User: The starting design is a nanobody directed at a SKP1-like protein from Thalictroideae. How does it sit on its target?

Target: MVEKKFLTLRTSDGETFKVEEDVILQSETIKQLVEDGCGDGQIPLANVTGNILTMVIEYCKYHLGNKKLGEEIKDWDDKFIDVDQKIIFDVILAANYMNIKGLLDLACVKISKMISGKPVPEIRKILGIEIHGFSEEEEEENRRWNLWAYED

Starting nanobody: QVQLVESGGGLVQAGDSLRLSCAASGRTVGRYAMGWFRQALGKEREFVAVIGRYIGRTYYTDSVKGRFTISRDNAKNTVYLQMNSLKPEDTAVYYCARSDEVLSDLGFKPSEVDYWGQGTQVTVSS

Here is the predicted structure of the unmutated complex.
Amino acid sequence: MVEKKFLTLRTSDGETFKVEEDVILQSETIKQLVEDGCGDGQIPLANVTGNILTMVIEYCKYHLGNKKLGEEIKDWDDKFIDVDQKIIFDVILAANYMNIKGLLDLACVKISKMISGKPVPEIRKILGIEIHGFSEEEEEENRRWNLWAYED
Amino acid sequence: QVQLVESGGGLVQAGDSLRLSCAASGRTVGRYAMGWFRQALGKEREFVAVIGRYIGRTYYTDSVKGRFTISRDNAKNTVYLQMNSLKPEDTAVYYCARSDEVLSDLGFKPSEVDYWGQGTQVTVSS
């Protein structure tokens, strides 16, 4: 019988998660901490909340092992990331912080599809820059810049 | 300390329904994986149903799918197991369980449980 080793993760909002090591070693950030001998206590995760870490671990549990069919994986991934856009952004930040390439790619592709072909004001709303974004003058200049930059 | 208190068990006839409740102390049950296990006389404790942390994905053992429904009420800090179309083989002590684990589609293992309730007896006569 192979013993299962567990790690304890502490989220930015103070929640604790007990997770099998094999599952979370898909995070290169966690993998490096464990290899450096820093995995024995609670591992703090800055800027990752409990609801987002739940999704991260769900993804990692599903993708542990490679016995599933590619179409099955794609169907699962599509349903998994079919969530509110604010959550997708938080997943991107968490996947980048934890260095989970598959999850980062999945979430980035989802955002790319959501903004494809939309006008700039709608893209700004989706990306959440309407409050902290450019002034009207900066938006016009940015739009002109983007037009000349494309040449097919 | 975390306390899980089950209620709603009893003696019923085959085909009847029961609703089990698990009242939790402390933090809101939605922050944890919450579930039900059962132990029949002479058998090991087995998984019945679970509702996952935050998102609340649910999983059931095959023998209860379509008959049992797990739910939670964060305001009352309570988890429920609605048991319909009860059979004599459902006779067991039912235990509420809490875990810090994030669940997989394989359900909820006893080794993953951090806190157990005291149990409530369900007896289904034929």

Advisor: All three binding loops take part. In CDR1, Arg27 and Arg31 form salt bridges with target Glu15. In CDR2, Arg53 lies against target Phe17 and hydrogen-bonds to the neighbouring Thr16 backbone, Tyr54 covers target Gly50 and Asn51, and Arg57 pairs with target Glu58. In CDR3, Glu101 meets target Phe6 and Lys18, while Val102 nestles among target Phe17, Thr54 and Ile57 and makes a backbone hydrogen bond to target Lys61.

Numbering is sequential along each chain and follows no antibody scheme. Every structure and outcome here is a computed prediction, with nothing measured in a lab.

User: What does F108M/K109S do?

Advisor: This candidate is about level with the start by the score. Neither CDR3 position holds a steady contact with the target before or after, so the starting design remains the current lead.

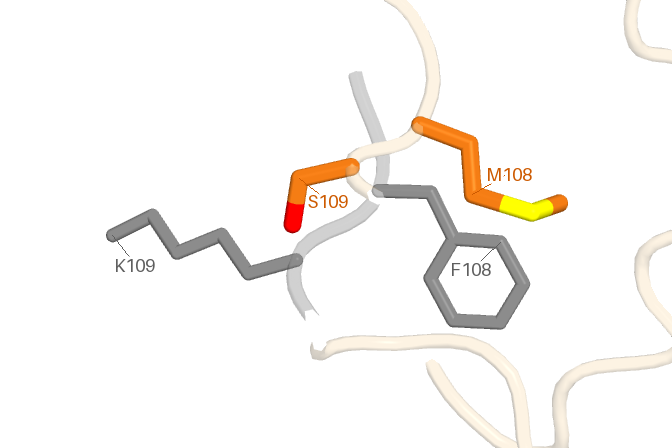
F108M/K109S is shown with old side chains in gray and new ones in orange; target residues, blue in these close-ups, are too distant to be drawn here. In every panel, a dashed line is a polar contact in that particular model; a bond that most other predictions lack is treated as absent in the text.

User: And Y54L/R57W?

Advisor: It is expected to be a far weaker binder and is dropped. It gives up the ring over target Gly50 and Asn51 and the charge paired with target Glu58. Either loss could matter, but the candidate cannot be placed reliably, so its contacts are unknown.

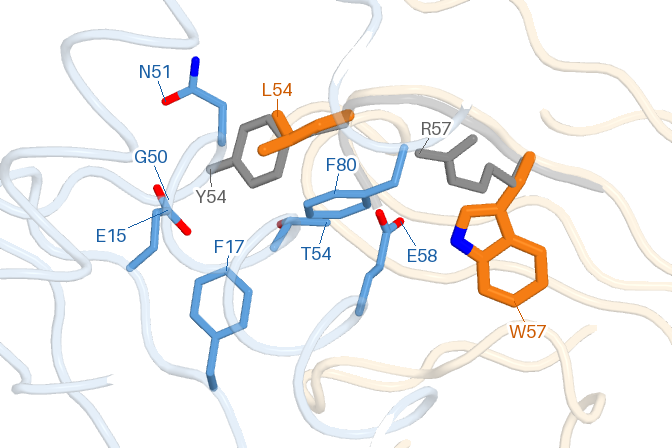
Y54L/R57W is laid onto the earlier pose, near target Gly50, Asn51 and Glu58.

User: How does G52K/L106F fare?

Advisor: It is superior by the score and becomes the current lead. Neither old residue had a steady partner. Now binder Lys52 forms a salt bridge with target Glu58, and binder Phe106 rests on target Trp76 and Lys79. The nanobody shifts, bringing its Tyr54, Ile55 and Ser104 against target Thr54, Ile87 and Lys61, respectively. Charge pairing and aromatic packing both plausibly help, though their shares cannot be separated.

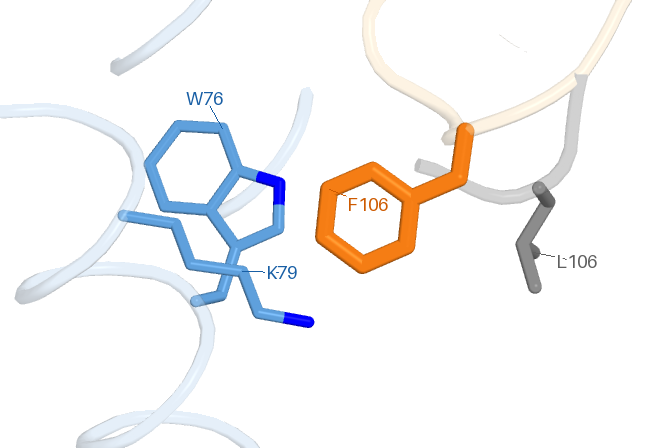
L106F appears beside target Trp76 and Lys79, with the old binder laid onto the new pose.

User: What about I55G/S104T on top of that?

Advisor: A stronger binder is expected, and both replacements are carried forward. Binder Ile55 leaned on target Met55 and Ile87, whereas glycine makes a backbone hydrogen bond to target Asn51. Binder Thr104 keeps serine's contact with target Lys61 and backbone bond to target Trp76, and also reaches target Glu58 and Tyr62, perhaps through its extra methyl group. The pose shifts again, separating binder Tyr54 from target Thr54 and binder Arg57 from target Phe80.

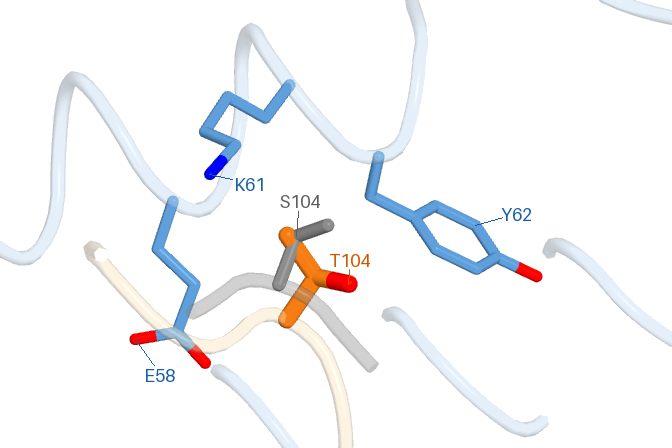
S104T is shown with target Glu58, Lys61 and Tyr62.

User: What happens with G30S?

Advisor: The score rates it superior, making it the current lead. This CDR1 position has no lasting target contact as either glycine or serine. Elsewhere, binder Arg57 gains a contact with target Val83. An indirect effect on loop shape is possible, but the contacts do not settle the cause.

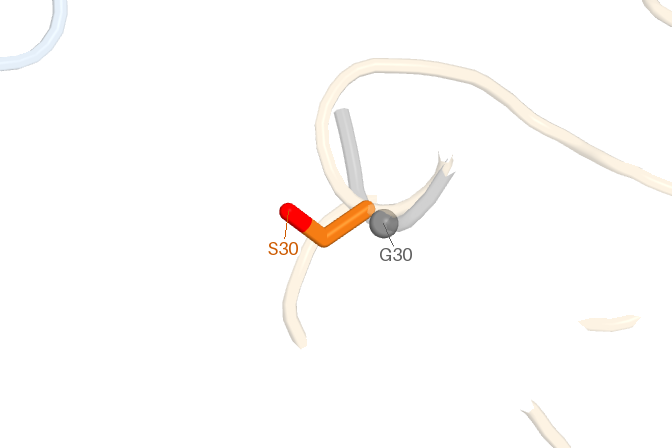
G30S is shown with no target residue near enough to draw.

User: And R53S/Y54H?

Advisor: Predicted binding is about unchanged, so the current lead stays. Binder Arg53 lay against target Thr54, which serine only grazes. Binder His54 keeps tyrosine's packing against target Glu15, Phe17, Gly50 and Asn51, but hydrogen-bonds to target Thr54 instead of Glu15. Binder Val102 also gains contact with that threonine. Another polar ring can apparently do tyrosine's job here.

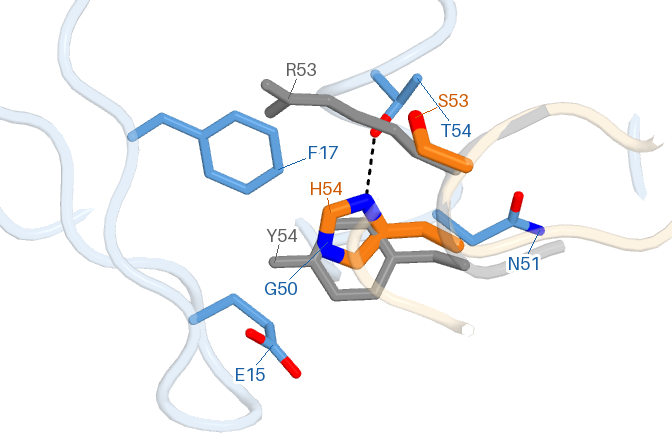
R53S/Y54H is shown among target Glu15, Phe17, Gly50, Asn51 and Thr54.

User: How about K52Y/Y54W?

Advisor: This pair is far inferior by the score, and no dependable pose emerges. Replacing binder Lys52 removes a salt bridge to target Glu58, while tryptophan may be too bulky for the patch around target Gly50 and Asn51. Either could be responsible.

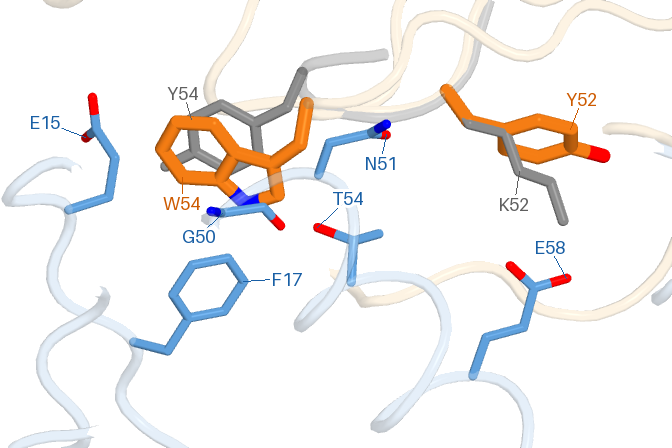
K52Y/Y54W is overlaid on the earlier pose, with target Glu15, Phe17, Asn51 and Glu58.

User: What comes of R57Y/V102S?

Advisor: Much weaker binding is predicted, with the nanobody's placement left uncertain. In the current lead, Arg57 pairs with target Glu58 and lies along target Met55 and Val83, while Val102 sits against target Ile57 and Glu58. The candidate sacrifices both a positive charge and a small hydrophobic side chain, which may explain the drop.

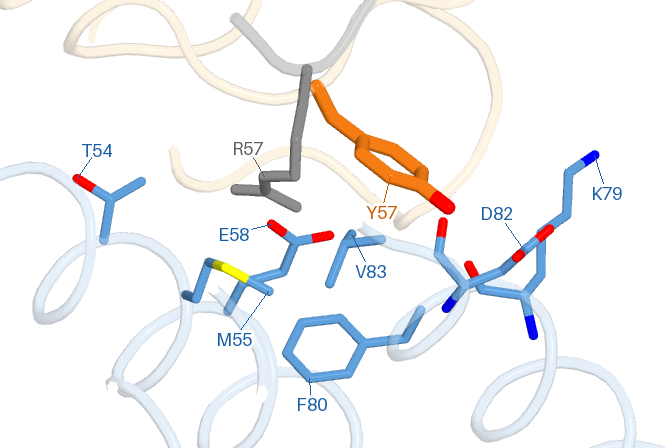
R57Y is laid onto the earlier pose, near target Met55, Glu58, Phe80 and Val83.

User: And G55S/D105Y?

Advisor: By the score it is greatly inferior, and it has no trustworthy pose. Binder Gly55 bonds to target Asn51 through its backbone, an arrangement a side chain might disturb. However, binder Asp105, which only brushes target Glu58, becomes a large aromatic at the same time, so serine cannot take the blame alone.

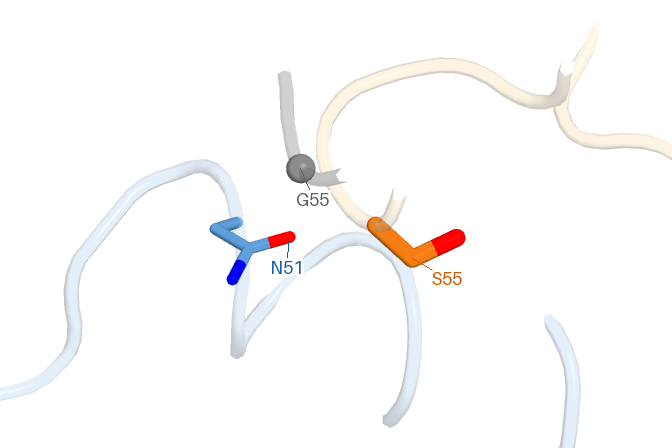
G55S is shown next to target Asn51.

User: What does G55T/F106P give?

Advisor: It is expected to bind far more weakly, and its contacts cannot be read with confidence. Threonine adds a branched side chain where glycine approaches target Asn51. Proline removes the ring resting on target Trp76, Lys79 and Phe80, and it also constrains the CDR3 backbone. Both are plausible costs.

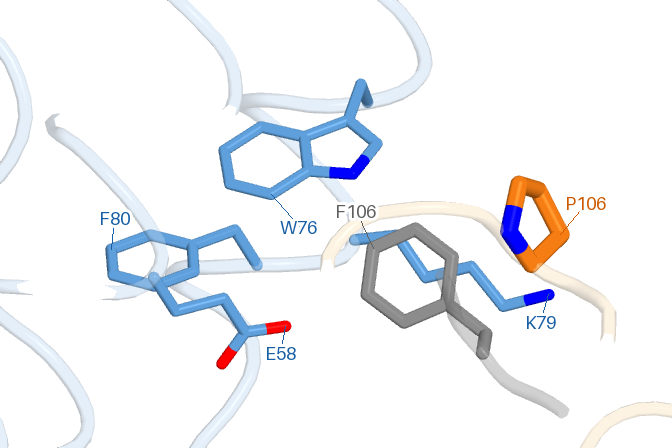
F106P is shown with target Glu58, Trp76, Lys79 and Phe80.

User: How does R31H/G55Q compare?

Advisor: It is far inferior to the current lead by the score. Binder His31 hydrogen-bonds to target Glu15 where arginine made a salt bridge. Binder Gln55 still bonds to target Asn51 and adds contact with target Met55, and binder Arg27 and Val102 gain contacts too. Yet binder Lys52, Tyr54 and Arg57 lose their packing against target Glu58, Phe17 and Met55, respectively, suggesting that CDR2 sits less snugly.

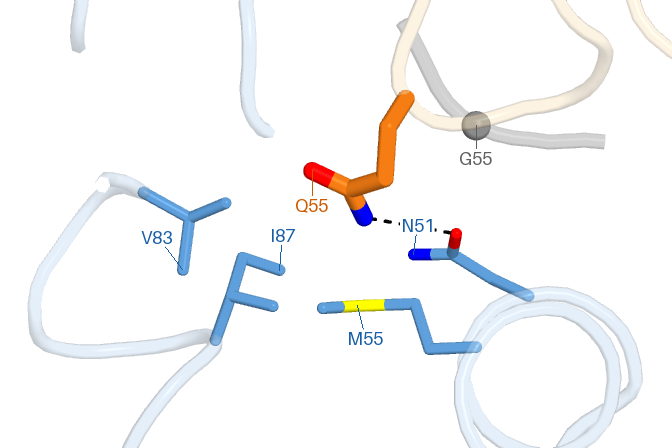
G55Q is shown among target Asn51, Met55, Val83 and Ile87.

User: What about Y54Q/V102E?

Advisor: The prediction is a much weaker binder with no settled pose. Glutamine lacks the flat ring that covers target Phe17, Gly50 and Asn51. Glutamate puts a negative charge where valine met target Ile57 and Glu58, so repulsion may contribute.

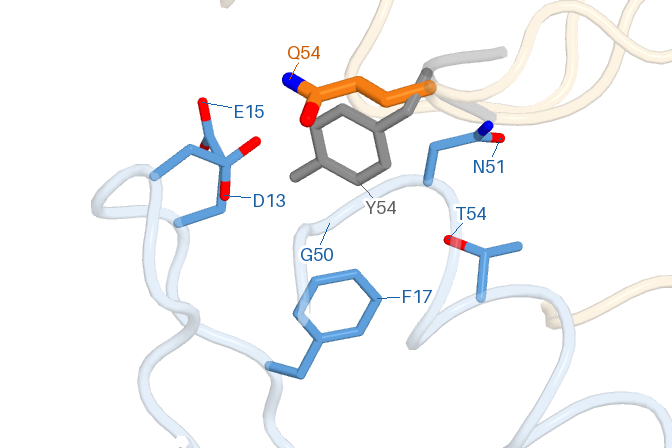
Y54Q is overlaid on the earlier pose, near target Glu15, Phe17, Gly50 and Asn51.

User: And G55I by itself?

Advisor: Restoring the original isoleucine makes the candidate far inferior by the score. It touches target Met55 but loses the backbone bond to target Asn51. Binder Arg57 leaves target Met55 for Lys79 and Phe80, and binder Lys52 and Tyr54 lose some packing. This single replacement isolates the value of glycine, which probably lets CDR2 approach closely without displacing its neighbours.

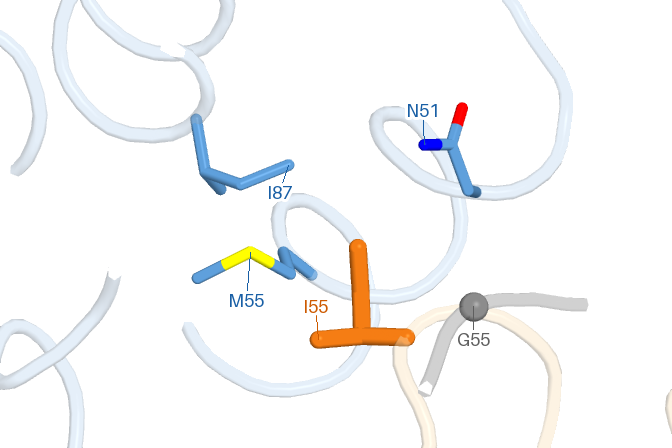
G55I is shown with target Asn51, Met55 and Ile87.

User: What is the effect of L103F?

Advisor: Expected binding is far weaker. Binder Leu103 only skims target Glu58, whereas phenylalanine settles against target Lys79 in a shifted pose. Binder Lys52 and Arg53 lose their packing against target Glu58 and Thr54, and binder Tyr54 loses its hydrogen bond to target Glu15. The new CDR3 contact seems to come at the expense of CDR2.

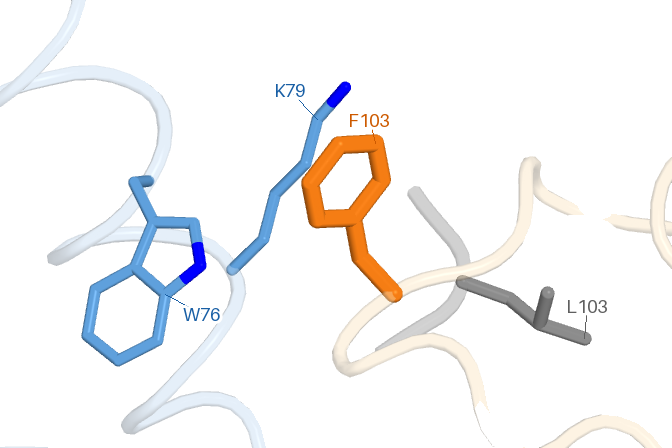
L103F appears by target Trp76 and Lys79, with the old binder laid onto the new pose.

User: How does T104G/F106N do?

Advisor: It scores as greatly inferior. Binder Thr104 and Phe106 together covered target Glu58, Lys61, Tyr62, Trp76, Lys79 and Phe80. Neither replacement keeps a steady contact, and the nanobody adopts a different pose, suggesting that the original pair helps anchor CDR3.

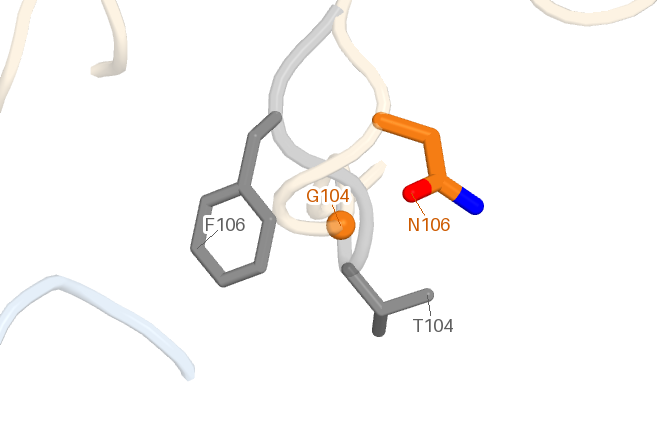
T104G/F106N is shown with the old binder laid onto the new pose and no target residue close enough to draw.

User: And V102I/F106Y?

Advisor: This candidate is predicted to be a far weaker binder. Binder Val102 sat by target Ile57 and Glu58, but in the shifted pose isoleucine occupies target Trp76, Lys79 and Phe80. That patch belonged to binder Phe106, whose tyrosine replacement finds no steady partner. Binder Lys52 and Tyr54 lose contacts as well. Even chemically modest replacements can rearrange a modelled interface.

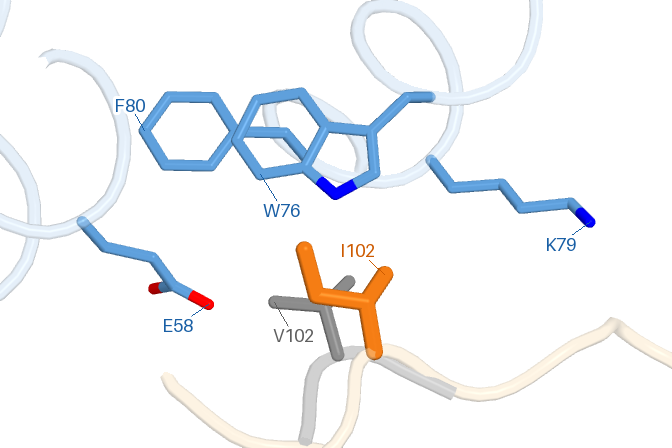
V102I appears with target Glu58, Trp76, Lys79 and Phe80, with the old binder laid onto the new pose.

User: What about Y54F/F106Y?

Advisor: It is far inferior by the score and cannot be positioned reliably. Binder position 54 loses the hydroxyl that likely bonds to target Glu15, while position 106 gains one where the ring faced target Trp76 and Phe80. Both candidates containing F106Y fare badly, which casts suspicion on it, but neither tests it alone.

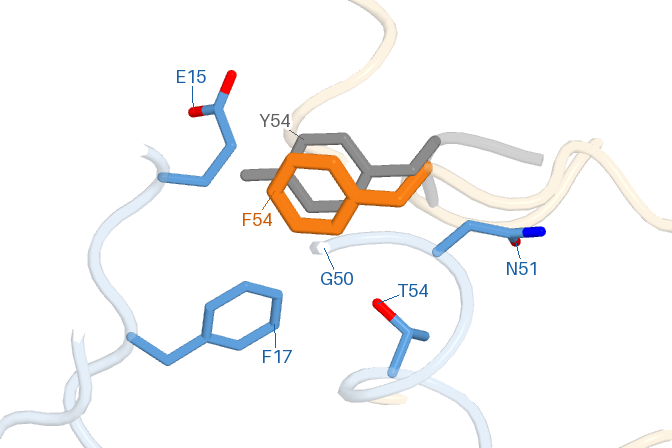
Y54F is laid onto the earlier pose, near target Glu15, Phe17, Gly50 and Asn51.

User: What does A33S/T104S do?

Advisor: A weaker binder is expected, so the current lead stays. Binder position 33 has no steady contact either way. Binder Ser104 merely grazes target Lys79, giving up threonine's packing against target Glu58, Lys61 and Tyr62 and its backbone bond to target Trp76. Binder Arg27 gains a salt bridge to target Glu15, while binder Lys52 and Arg57 lose some packing. The missing methyl group is a likely cause, though A33S may contribute.

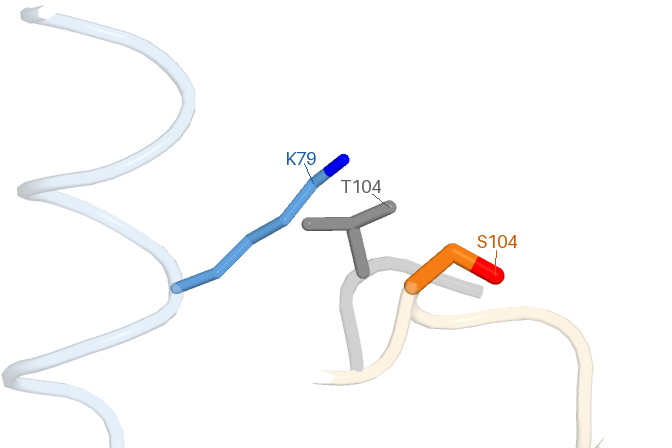
T104S appears beside target Lys79, with the old binder laid onto the new pose.

User: Which design is best overall?

Advisor: The one carrying G30S/G52K/I55G/S104T/L106F. It is far superior to the start by the score, and its interface is predicted with confidence.

Final nanobody: QVQLVESGGGLVQAGDSLRLSCAASGRTVSRYAMGWFRQALGKEREFVAVIKRYGGRTYYTDSVKGRFTISRDNAKNTVYLQMNSLKPEDTAVYYCARSDEVLTDFGFKPSEVDYWGQGTQVTVSS

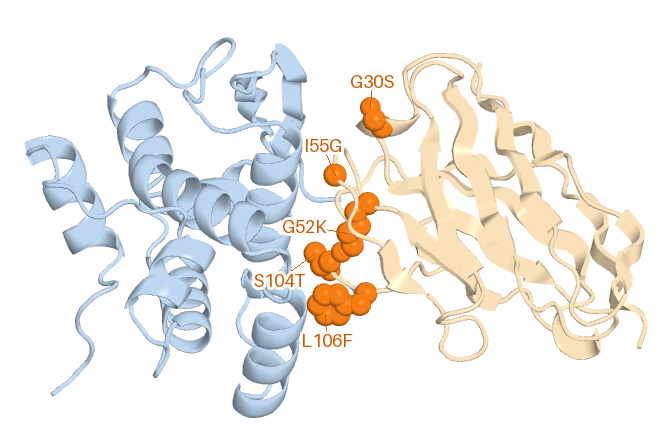
The whole final complex shows the target in pale blue and the binder in pale orange, with side chains that differ from the start as orange spheres.

User: So what does this target want from a binder?

Advisor: The predictions favor positive charges facing its glutamates: binder Arg31 at target Glu15, and binder Lys52 and Arg57 at target Glu58. At binder position 54 they favor a hydrogen-bonding ring over target Phe17, Gly50 and Asn51, either tyrosine or, at least alongside R53S, histidine. Binder position 55 does best as glycine, with its backbone bonded to target Asn51.

In CDR3, they favor compact Val102 and Thr104 against the target helix bearing Glu58 and Lys61, and the nonpolar ring of Phe106 on target Trp76, Lys79 and Phe80. Binder Ser30 in CDR1 helps without a steady contact of its own.

The clearest things to avoid are isoleucine at binder position 55 and phenylalanine at 103, each of which gains a local contact while disrupting others. Paired replacements also argue, less directly, against any side chain at 55, removing the charges that face target Glu58, shrinking binder Thr104, or replacing binder Val102 or Phe106.